# Tuning a nanobody against a YCII-related protein

The starting design is a 126-residue nanobody, modelled against a bacterial YCII-related domain-containing protein.

Target sequence: MKYLALIYSAPDAGPQPDSPEFGPYMAVWQSITDTYTNDGVMVAGEALQPVETATSIRIRNGKTELTDGPFAETKEHLGGFYMFECDTLDDAIRYAKMIPTTEHGTVEVRPIMTFE

Starting nanobody: QVQLVESGGGLVQAGDSLRLSCAASGRLSSSDLMGWFRQALGKEREFVAVIFLSSGSTYYTDSVKGRFTISRDNAKNTVYLQMNSLKPEDTAVYYCARITGSSSGGGYFHFFKFYWGQGTQVTVSS

Predicted structure:
């Protein structure tokens, strides 16, 4: 079954690029990507550009409305995702717990709808 | 789809210098990082050095600080690793990586995706 892991963090959470924590933090991301690939569970994963680059679109009464920024005003912003293919939700959660963002943000795991 | 070609590896003696090159094919974003990682036989791949394409800022693992220098040539779409005072423990396959990261205001990073080269062998004999 496929699971989407949505990765959310506050704008000022996580290590700064010029901090001593940056290298080790990046190395954890490299290590989990190697693990996911070796275990054969990685279907896809992408990083998103900063939330300020988002455009939100809605149509009301036949009128298109465009707004700069994300639709939801939240403290934590979507930064990227992984798509896992594994047997159970418990397996998907086990892989998602490895993501460093769980220590300073939130990872939402949701099964992808299938039709049989 | 991004292709990275490493070159410059080889067999050298302890104390020698070596310069690795990584040529990137395709378009690089100014928000990307480029870096070097290494994997010794029987060990996990480890971080060595990274450079931000936007600012030119660099970061190094502690074991190579003062000995290794990462640099770039934007005109050639190429990143270099100058390795001085090489030690036997520097023996590894060296991988170039293109790194795309998600950041928000203030430059905090929340996600990294890695695109790897094929690697180049560096062997340092005592």
């Amino acid at each position: 079954m496929k699971y989407l892991a949505l990765i959310y963090s506050a704008p000022d959470a996580g290590p700064q690029p010029d901090s001593p924590e940056f290298g080790p933090y990046m190395a954890v991301w490299q290590s989990i990507t190697d693990t996911y690939t070796n275990d054969g569970v990685m279907v896809a994963g992408e990083a998103l550009q900063p939330v300020e680059t988002a455009t939100s679109i809605r149509i009301r009464n036949g009128k298109t409305e465009l707004t700069d920024g994300p639709f939801a005003e939240t403290k934590e912003h979507l930064g990227g995702f992984y798509m896992f293919e594994c047997d159970t939700l418990d397996d998907a959660i086990r892989y998602a717990k490895m993501i460093p963002t769980t220590e300073h943000g939130t990872v939402e795991v949701r099964p992808i709808m299938t039709f049989e | 789809q991004v292709q990275l070609v490493e070159s410059g590896g080889g067999l050298v003696q302890a104390g020698d210098s070596l310069r690795l090159s990584c040529a990137a094919s395709g378009r690089l974003s100014s928000s990307d990082l480029m870096g070097w990682f290494r994997q010794a036989l029987g060990k996990e791949r480890e971080f060595v050095a990274v450079i931000f394409l936007s600012s030119g800022s660099t970061y190094y693992t502690d074991s190579v600080k003062g000995r290794f220098t990462i640099s770039r040539d934007n005109a050639k779409n190429t990143v270099y690793l100058q390795m001085n005072s090489l030690k036997p423990e520097d023996t590894a396959v060296y991988y170039c990586a293109r790194i795309t990261g998600s950041s928000s205001g203030g430059g905090y990073f929340h996600f990294f995706k890695f695109y790897w080269g094929q690697g180049t062998q560096v062997t340092v004999s005592s």

Residues are numbered sequentially along each chain, without an antibody numbering scheme. All structures and binding changes here come from a model's assessment of each variant, and none is measured.

The nanobody leads with CDR3. Its F111 nestles among the target's strands, while F112 and F114 lie against a helical stretch carrying target residues F22, Y25, M26, W29 and Q30. CDR2 meets the target loop around P17, and framework residues add hydrophobic contacts along the helix. Two salt bridges join binder R45 to target D34 and binder K113 to target E46.

Each round makes one or two swaps in the reference, the best design so far.

## Round 1: S103T

The CDR3 swap S103T is predicted to be neutral. Serine only grazes target P50, and threonine does the same, so its extra methyl group seems to find little to do. The starting design remains the reference.

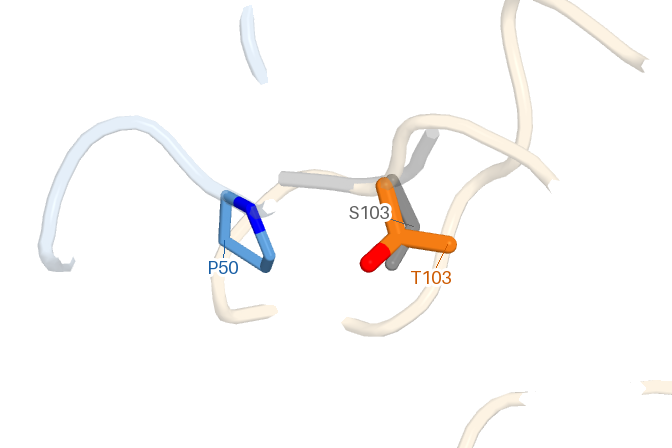
S103T beside target P50, with the old side chain in gray, the new one in orange and target residues in blue. Dashes in these pictures mark polar contacts in a single prediction; the description keeps to bonds found in a majority of the models.

## Round 2: S102Y and F111S

Together, S102Y and F111S in CDR3 are predicted to be deleterious, and neither is kept. The model cannot place this variant reliably, leaving only the old contacts to reason from.

In the reference, S102 sits against target A47 and G79 and hydrogen-bonds to the backbone of L48 and G79. F111 fills a largely hydrophobic pocket lined by target I7, W29, A47 and Y82, among others. Tyrosine could crowd the first site, or serine could leave the second empty.

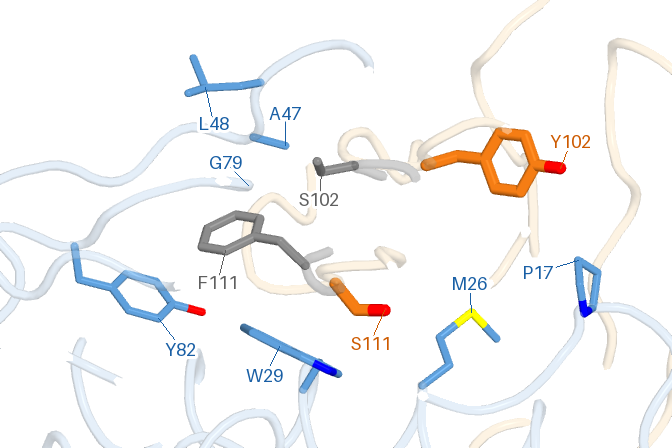
S102Y and F111S laid onto the reference pose, with target residues including W29, A47, G79 and Y82.

## Round 3: Y115S

Swapping CDR3's Y115 for serine leaves the score essentially level. The tyrosine only brushes target E46, and the serine makes no lasting contact, which suggests this ring contributes little to the interface. The reference is unchanged.

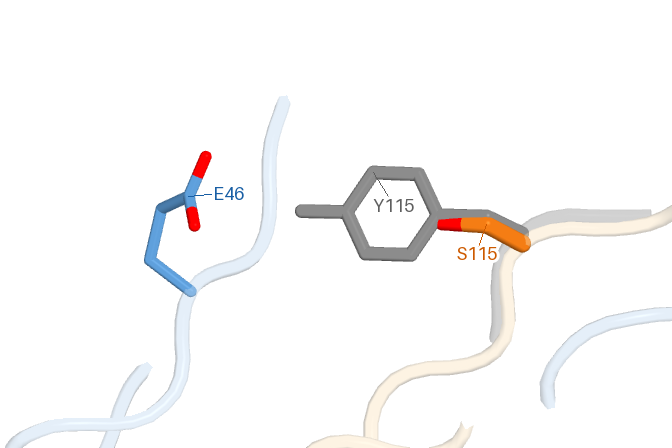
Y115S near target E46.

## Round 4: F52V and F112E

The variant carrying F52V in CDR2 and F112E in CDR3 is inferior by the score and is set aside. Its placement on the target is uncertain.

Before the swaps, F52 rests on target P17 and F22, and F112 on target F22, Y25, M26 and W29. Valine shortens the reach of the first, while glutamate brings a charge to the greasy surroundings of the second. Either could account for the decline.

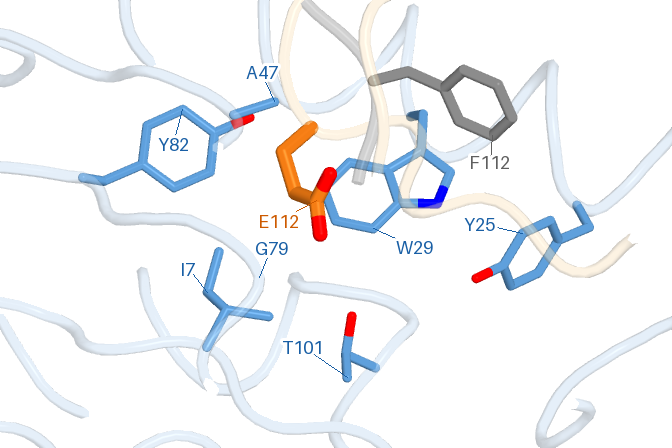
F112E, with target residues including Y25, W29 and Y82.

## Round 5: Y108F and F112Q

Pairing Y108F with F112Q, both in CDR3, is predicted to be deleterious, so the reference stands. Here too, no dependable binding arrangement emerges.

Y108 lies along target D12, A13 and Q16 and hydrogen-bonds to Q16, which phenylalanine's ring cannot do. Glutamine at 112 is uncharged but still polar, plausibly a poor match for the aromatic patch on the target helix. The two effects cannot be separated.

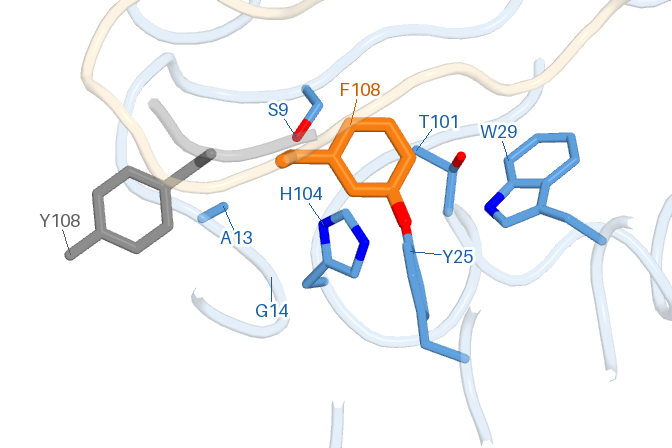
Y108F, with target residues including A13, G14 and Y25.

## Round 6: Y59W

Y59W, in CDR2, is predicted to be strongly beneficial. The tyrosine hydrogen-bonds to the backbone of target P17 and D18 and leans on D18 and F22. Tryptophan instead spreads across P17, F22 and G23 and hydrogen-bonds to the backbone of S19.

The broader ring probably suits this junction of loop and helix, covering nonpolar surface while still offering a hydrogen bond donor. Binder F52 loses its contact with target F22 along the way. The W59 design becomes the reference.

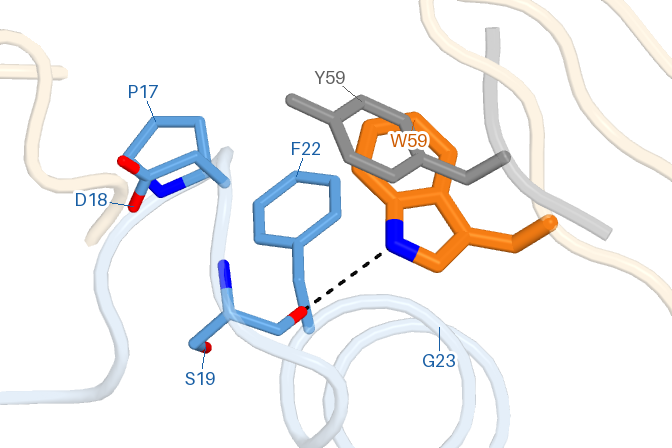
Y59W among target P17, D18, S19, F22 and G23.

## Round 7: F109V

With F109V in CDR3, the design is far inferior by the score. Phenylalanine spans target P17 and F22, whereas valine reaches only F22. Binder F52 regains its own contact with F22, evidently without making up the difference. A short, branched side chain seems to cover too little of this surface, and F109 stays.

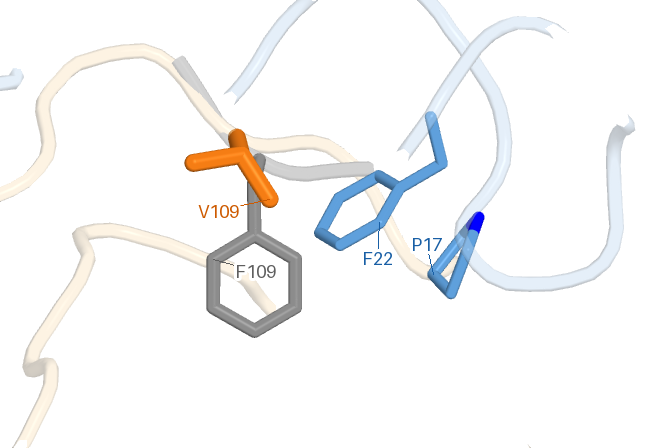
F109V next to target P17 and F22.

## Round 8: F111I and F114V

The CDR3 pair F111I and F114V is predicted to be strongly deleterious and is dropped. The model finds no trustworthy fit for it.

In the reference, F111 occupies its pocket, and F114 covers target M26, W29 and Q30. Both replacements are hydrophobic, so greasiness alone appears insufficient. Size or flat shape probably matters at one or both sites.

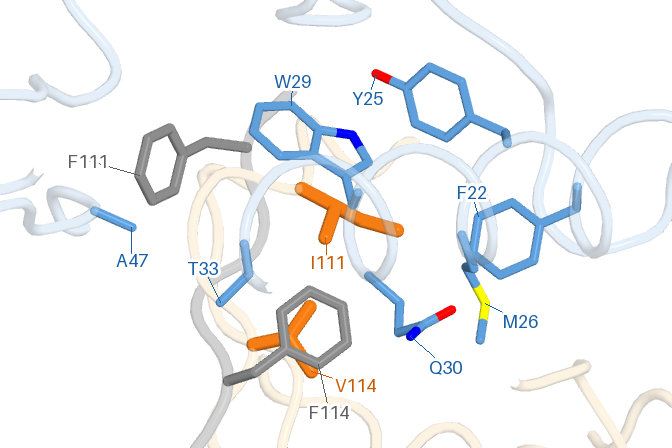
F111I and F114V, with target residues including M26, W29, Q30 and A47.

## Round 9: Y108F and K113R

Combining Y108F and K113R in CDR3 gives a design inferior by the score, and neither swap carries forward. F108 follows the target loop at D12, A13, G14 and Q16 but gives up tyrosine's hydrogen bond to Q16.

R113 preserves lysine's hydrogen bond to the backbone of target G45, yet loses both the packing and the salt bridge with E46. Keeping a charge does not guarantee keeping its partner. Either lost polar interaction could explain the result.

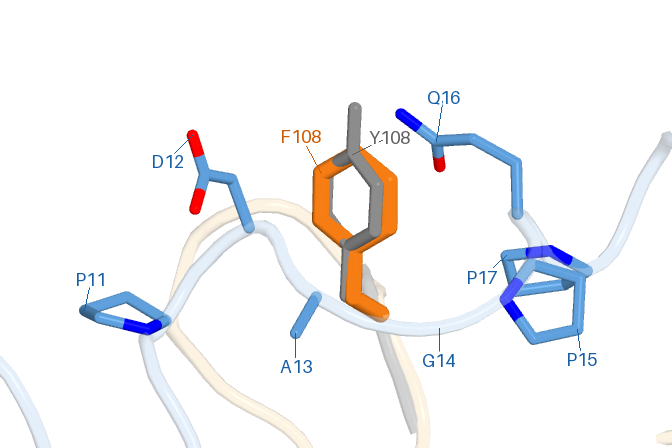
Y108F along the target loop from P11 to P17.

## Round 10: F109G

F109G is predicted to be highly deleterious, leaving the reference as it is. Glycine abandons the CDR3 ring's contacts with target P17 and F22 and merely skims Y25.

Binder F52 and W59 pick up target F22 and P24 respectively, but framework residues F37, R45 and F47 each lose a contact with the helix. Taken with the valine result, this suggests that bulk at 109 helps seat the wider interface.

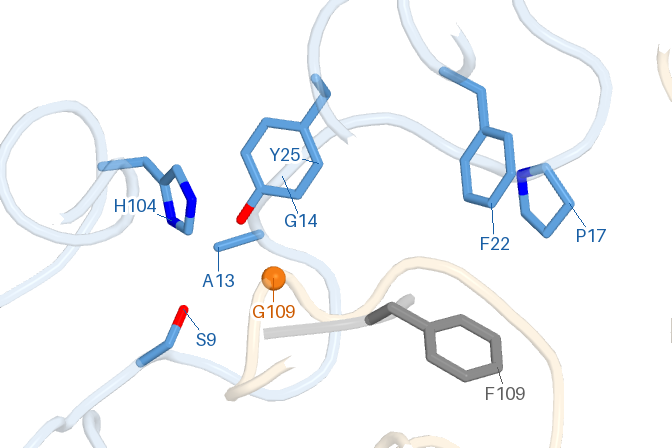
F109G, with target residues including P17, F22 and Y25.

## Round 11: G101S

By the score, G101S in CDR3 makes no real difference. Glycine is in marginal contact with target A47, and serine just reaches A47 and L48, while binder I99 slips off target M26. There seems to be room for a small side chain but little reward, so the glycine stays.

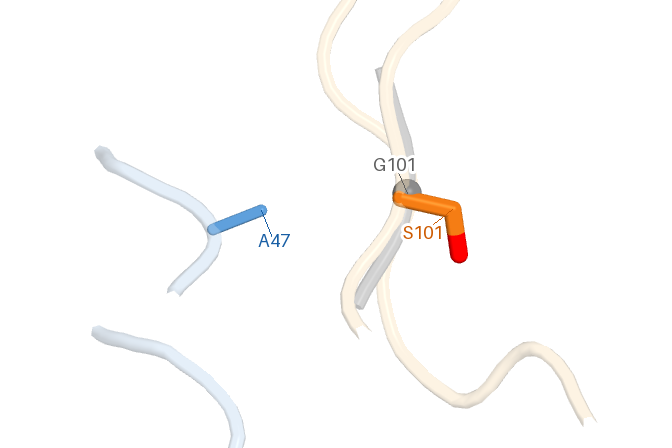
The binder's G101S beside target A47.

## Round 12: F52Y

Adding a hydroxyl to CDR2 with F52Y is predicted to be beneficial. In this reference, F52 has no consistent contact with the target, and tyrosine only edges up to P17.

The other changes are indirect. Binder S57 gains a hydrogen bond to target D18, Y108 reaches target G14 and F111 reaches target G45, while H110 loses its hydrogen bond to target S9. A subtle reseating is possible, but the contacts give no clear explanation. Y52 joins W59 in the reference.

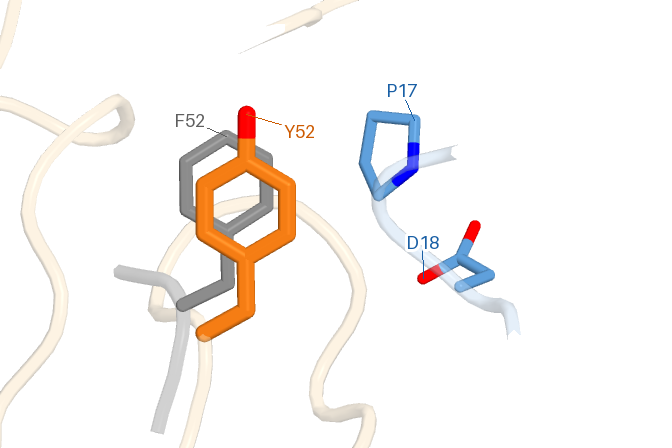
F52Y near target P17 and D18.

## Round 13: S102G and Y108P

The design with S102G and Y108P in CDR3 is superior by the score and takes over as the reference. Glycine gives up serine's hydrogen bond to the backbone of target L48 and its contact with G79. Proline forfeits the hydrogen bond to target Q16 but fits along D12, A13, G14 and Q16.

Binder S103 now settles against target P50, while S57 loses its bond to D18 and S104 lets go of P11. Lost hydrogen bonds hardly explain a gain. Flexible glycine and rigid proline may give CDR3 a more suitable shape, though neither can be credited alone.

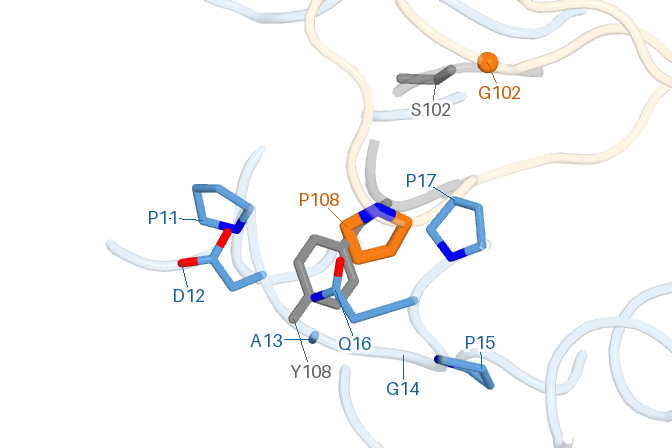
Y108P and S102G, with the target loop from P11 to P17.

## Round 14: S103G and F112I

S103G with F112I, both in CDR3, is predicted to be deleterious and is not retained. Glycine keeps only a faint contact with target P50. Isoleucine touches the same target residues as phenylalanine: F22, Y25, M26 and W29.

Elsewhere, binder W59 trades target P20 for D18, and F109 and H110 gain hydrogen bonds involving backbone atoms. Isoleucine may fill the aromatic patch less snugly, but the weakened P50 contact could also be responsible.

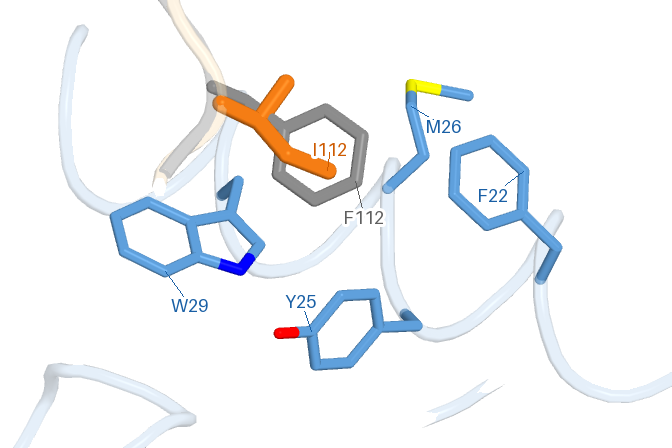
F112I among target F22, Y25, M26 and W29.

## Round 15: S57D and F111L

Making S57D in CDR2 and F111L in CDR3 leaves the design markedly inferior by the score, so both are discarded. Position 57 hovers at the edge of target P17 with either side chain.

Leucine at 111 holds on to target I7, W29, A47, G80 and Y82 but no longer reaches G45, E46 or F81. Binder P108 also shifts from target D12, A13 and G14 toward P11. An underfilled pocket is the likelier cause, although the new charge at 57 cannot be cleared.

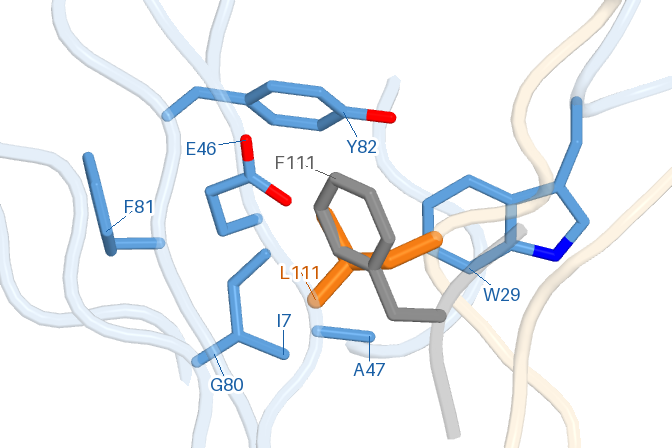
F111L, with target residues including I7, W29, E46, F81 and Y82.

## Round 16: W59Y

Returning CDR2's W59 to tyrosine is predicted to be strongly deleterious. Tryptophan covers target P17, P20, F22 and G23 and hydrogen-bonds to the backbone of S19. Tyrosine now makes no stable contact, not even those it had in the starting design. This single swap supports the value of the larger ring, and W59 stays.

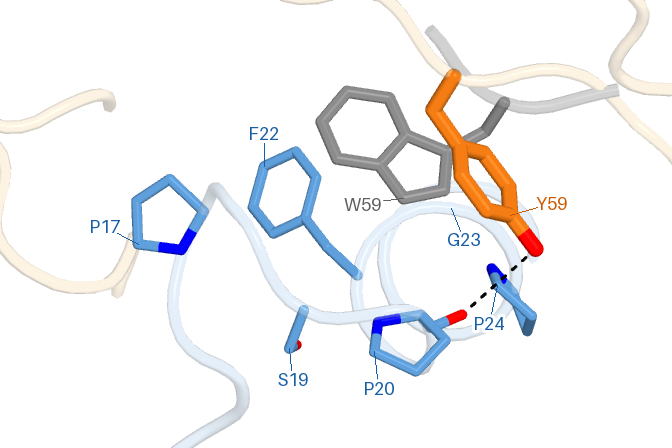
W59Y, with target residues including P17, S19, P20, F22 and G23.

## What this target wants

The best design overall comes from round 13 and carries F52Y, Y59W, S102G and Y108P. It is far superior to the start by the score, and its interface is predicted with confidence.

Final nanobody: QVQLVESGGGLVQAGDSLRLSCAASGRLSSSDLMGWFRQALGKEREFVAVIYLSSGSTWYTDSVKGRFTISRDNAKNTVYLQMNSLKPEDTAVYYCARITGGSSGGGPFHFFKFYWGQGTQVTVSS

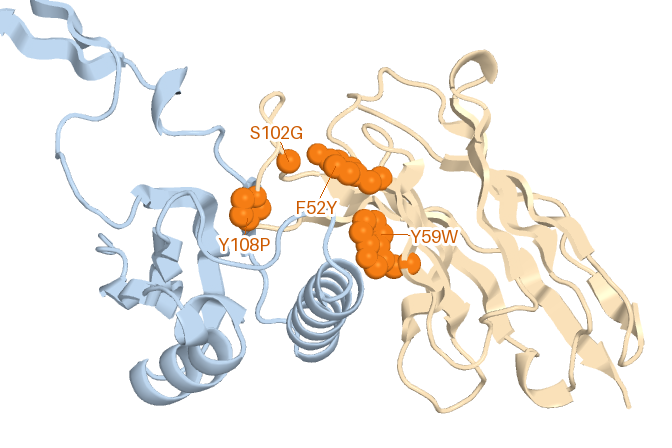
The whole final complex, with the target in pale blue, the binder in pale orange and side chains that differ from the start as orange spheres.

The predictions favor large aromatic side chains where the target's loop meets its helix. Single swaps make the clearest case for tryptophan at binder position 59 and phenylalanine at 109. They also favor tyrosine over phenylalanine at 52, for less obvious reasons.

In the core, the predictions favor keeping binder F111 in the pocket formed by the target's strands and W29, with F112 and F114 against the helix. Every variant that replaces one of these rings fares worse, though each includes a second swap. Binder K113 and R45 supply salt bridges to target E46 and D34, and framework F37, F47 and W116 extend the helix contact, but none is tested alone.

Glycine at 102 and proline at 108 are favored as a pair, while the single swaps at 101, 103 and 115 change little. On these predictions, the main things to avoid are shrinking the rings at 59 and 109 and trading the core phenylalanines for aliphatic, polar or charged side chains.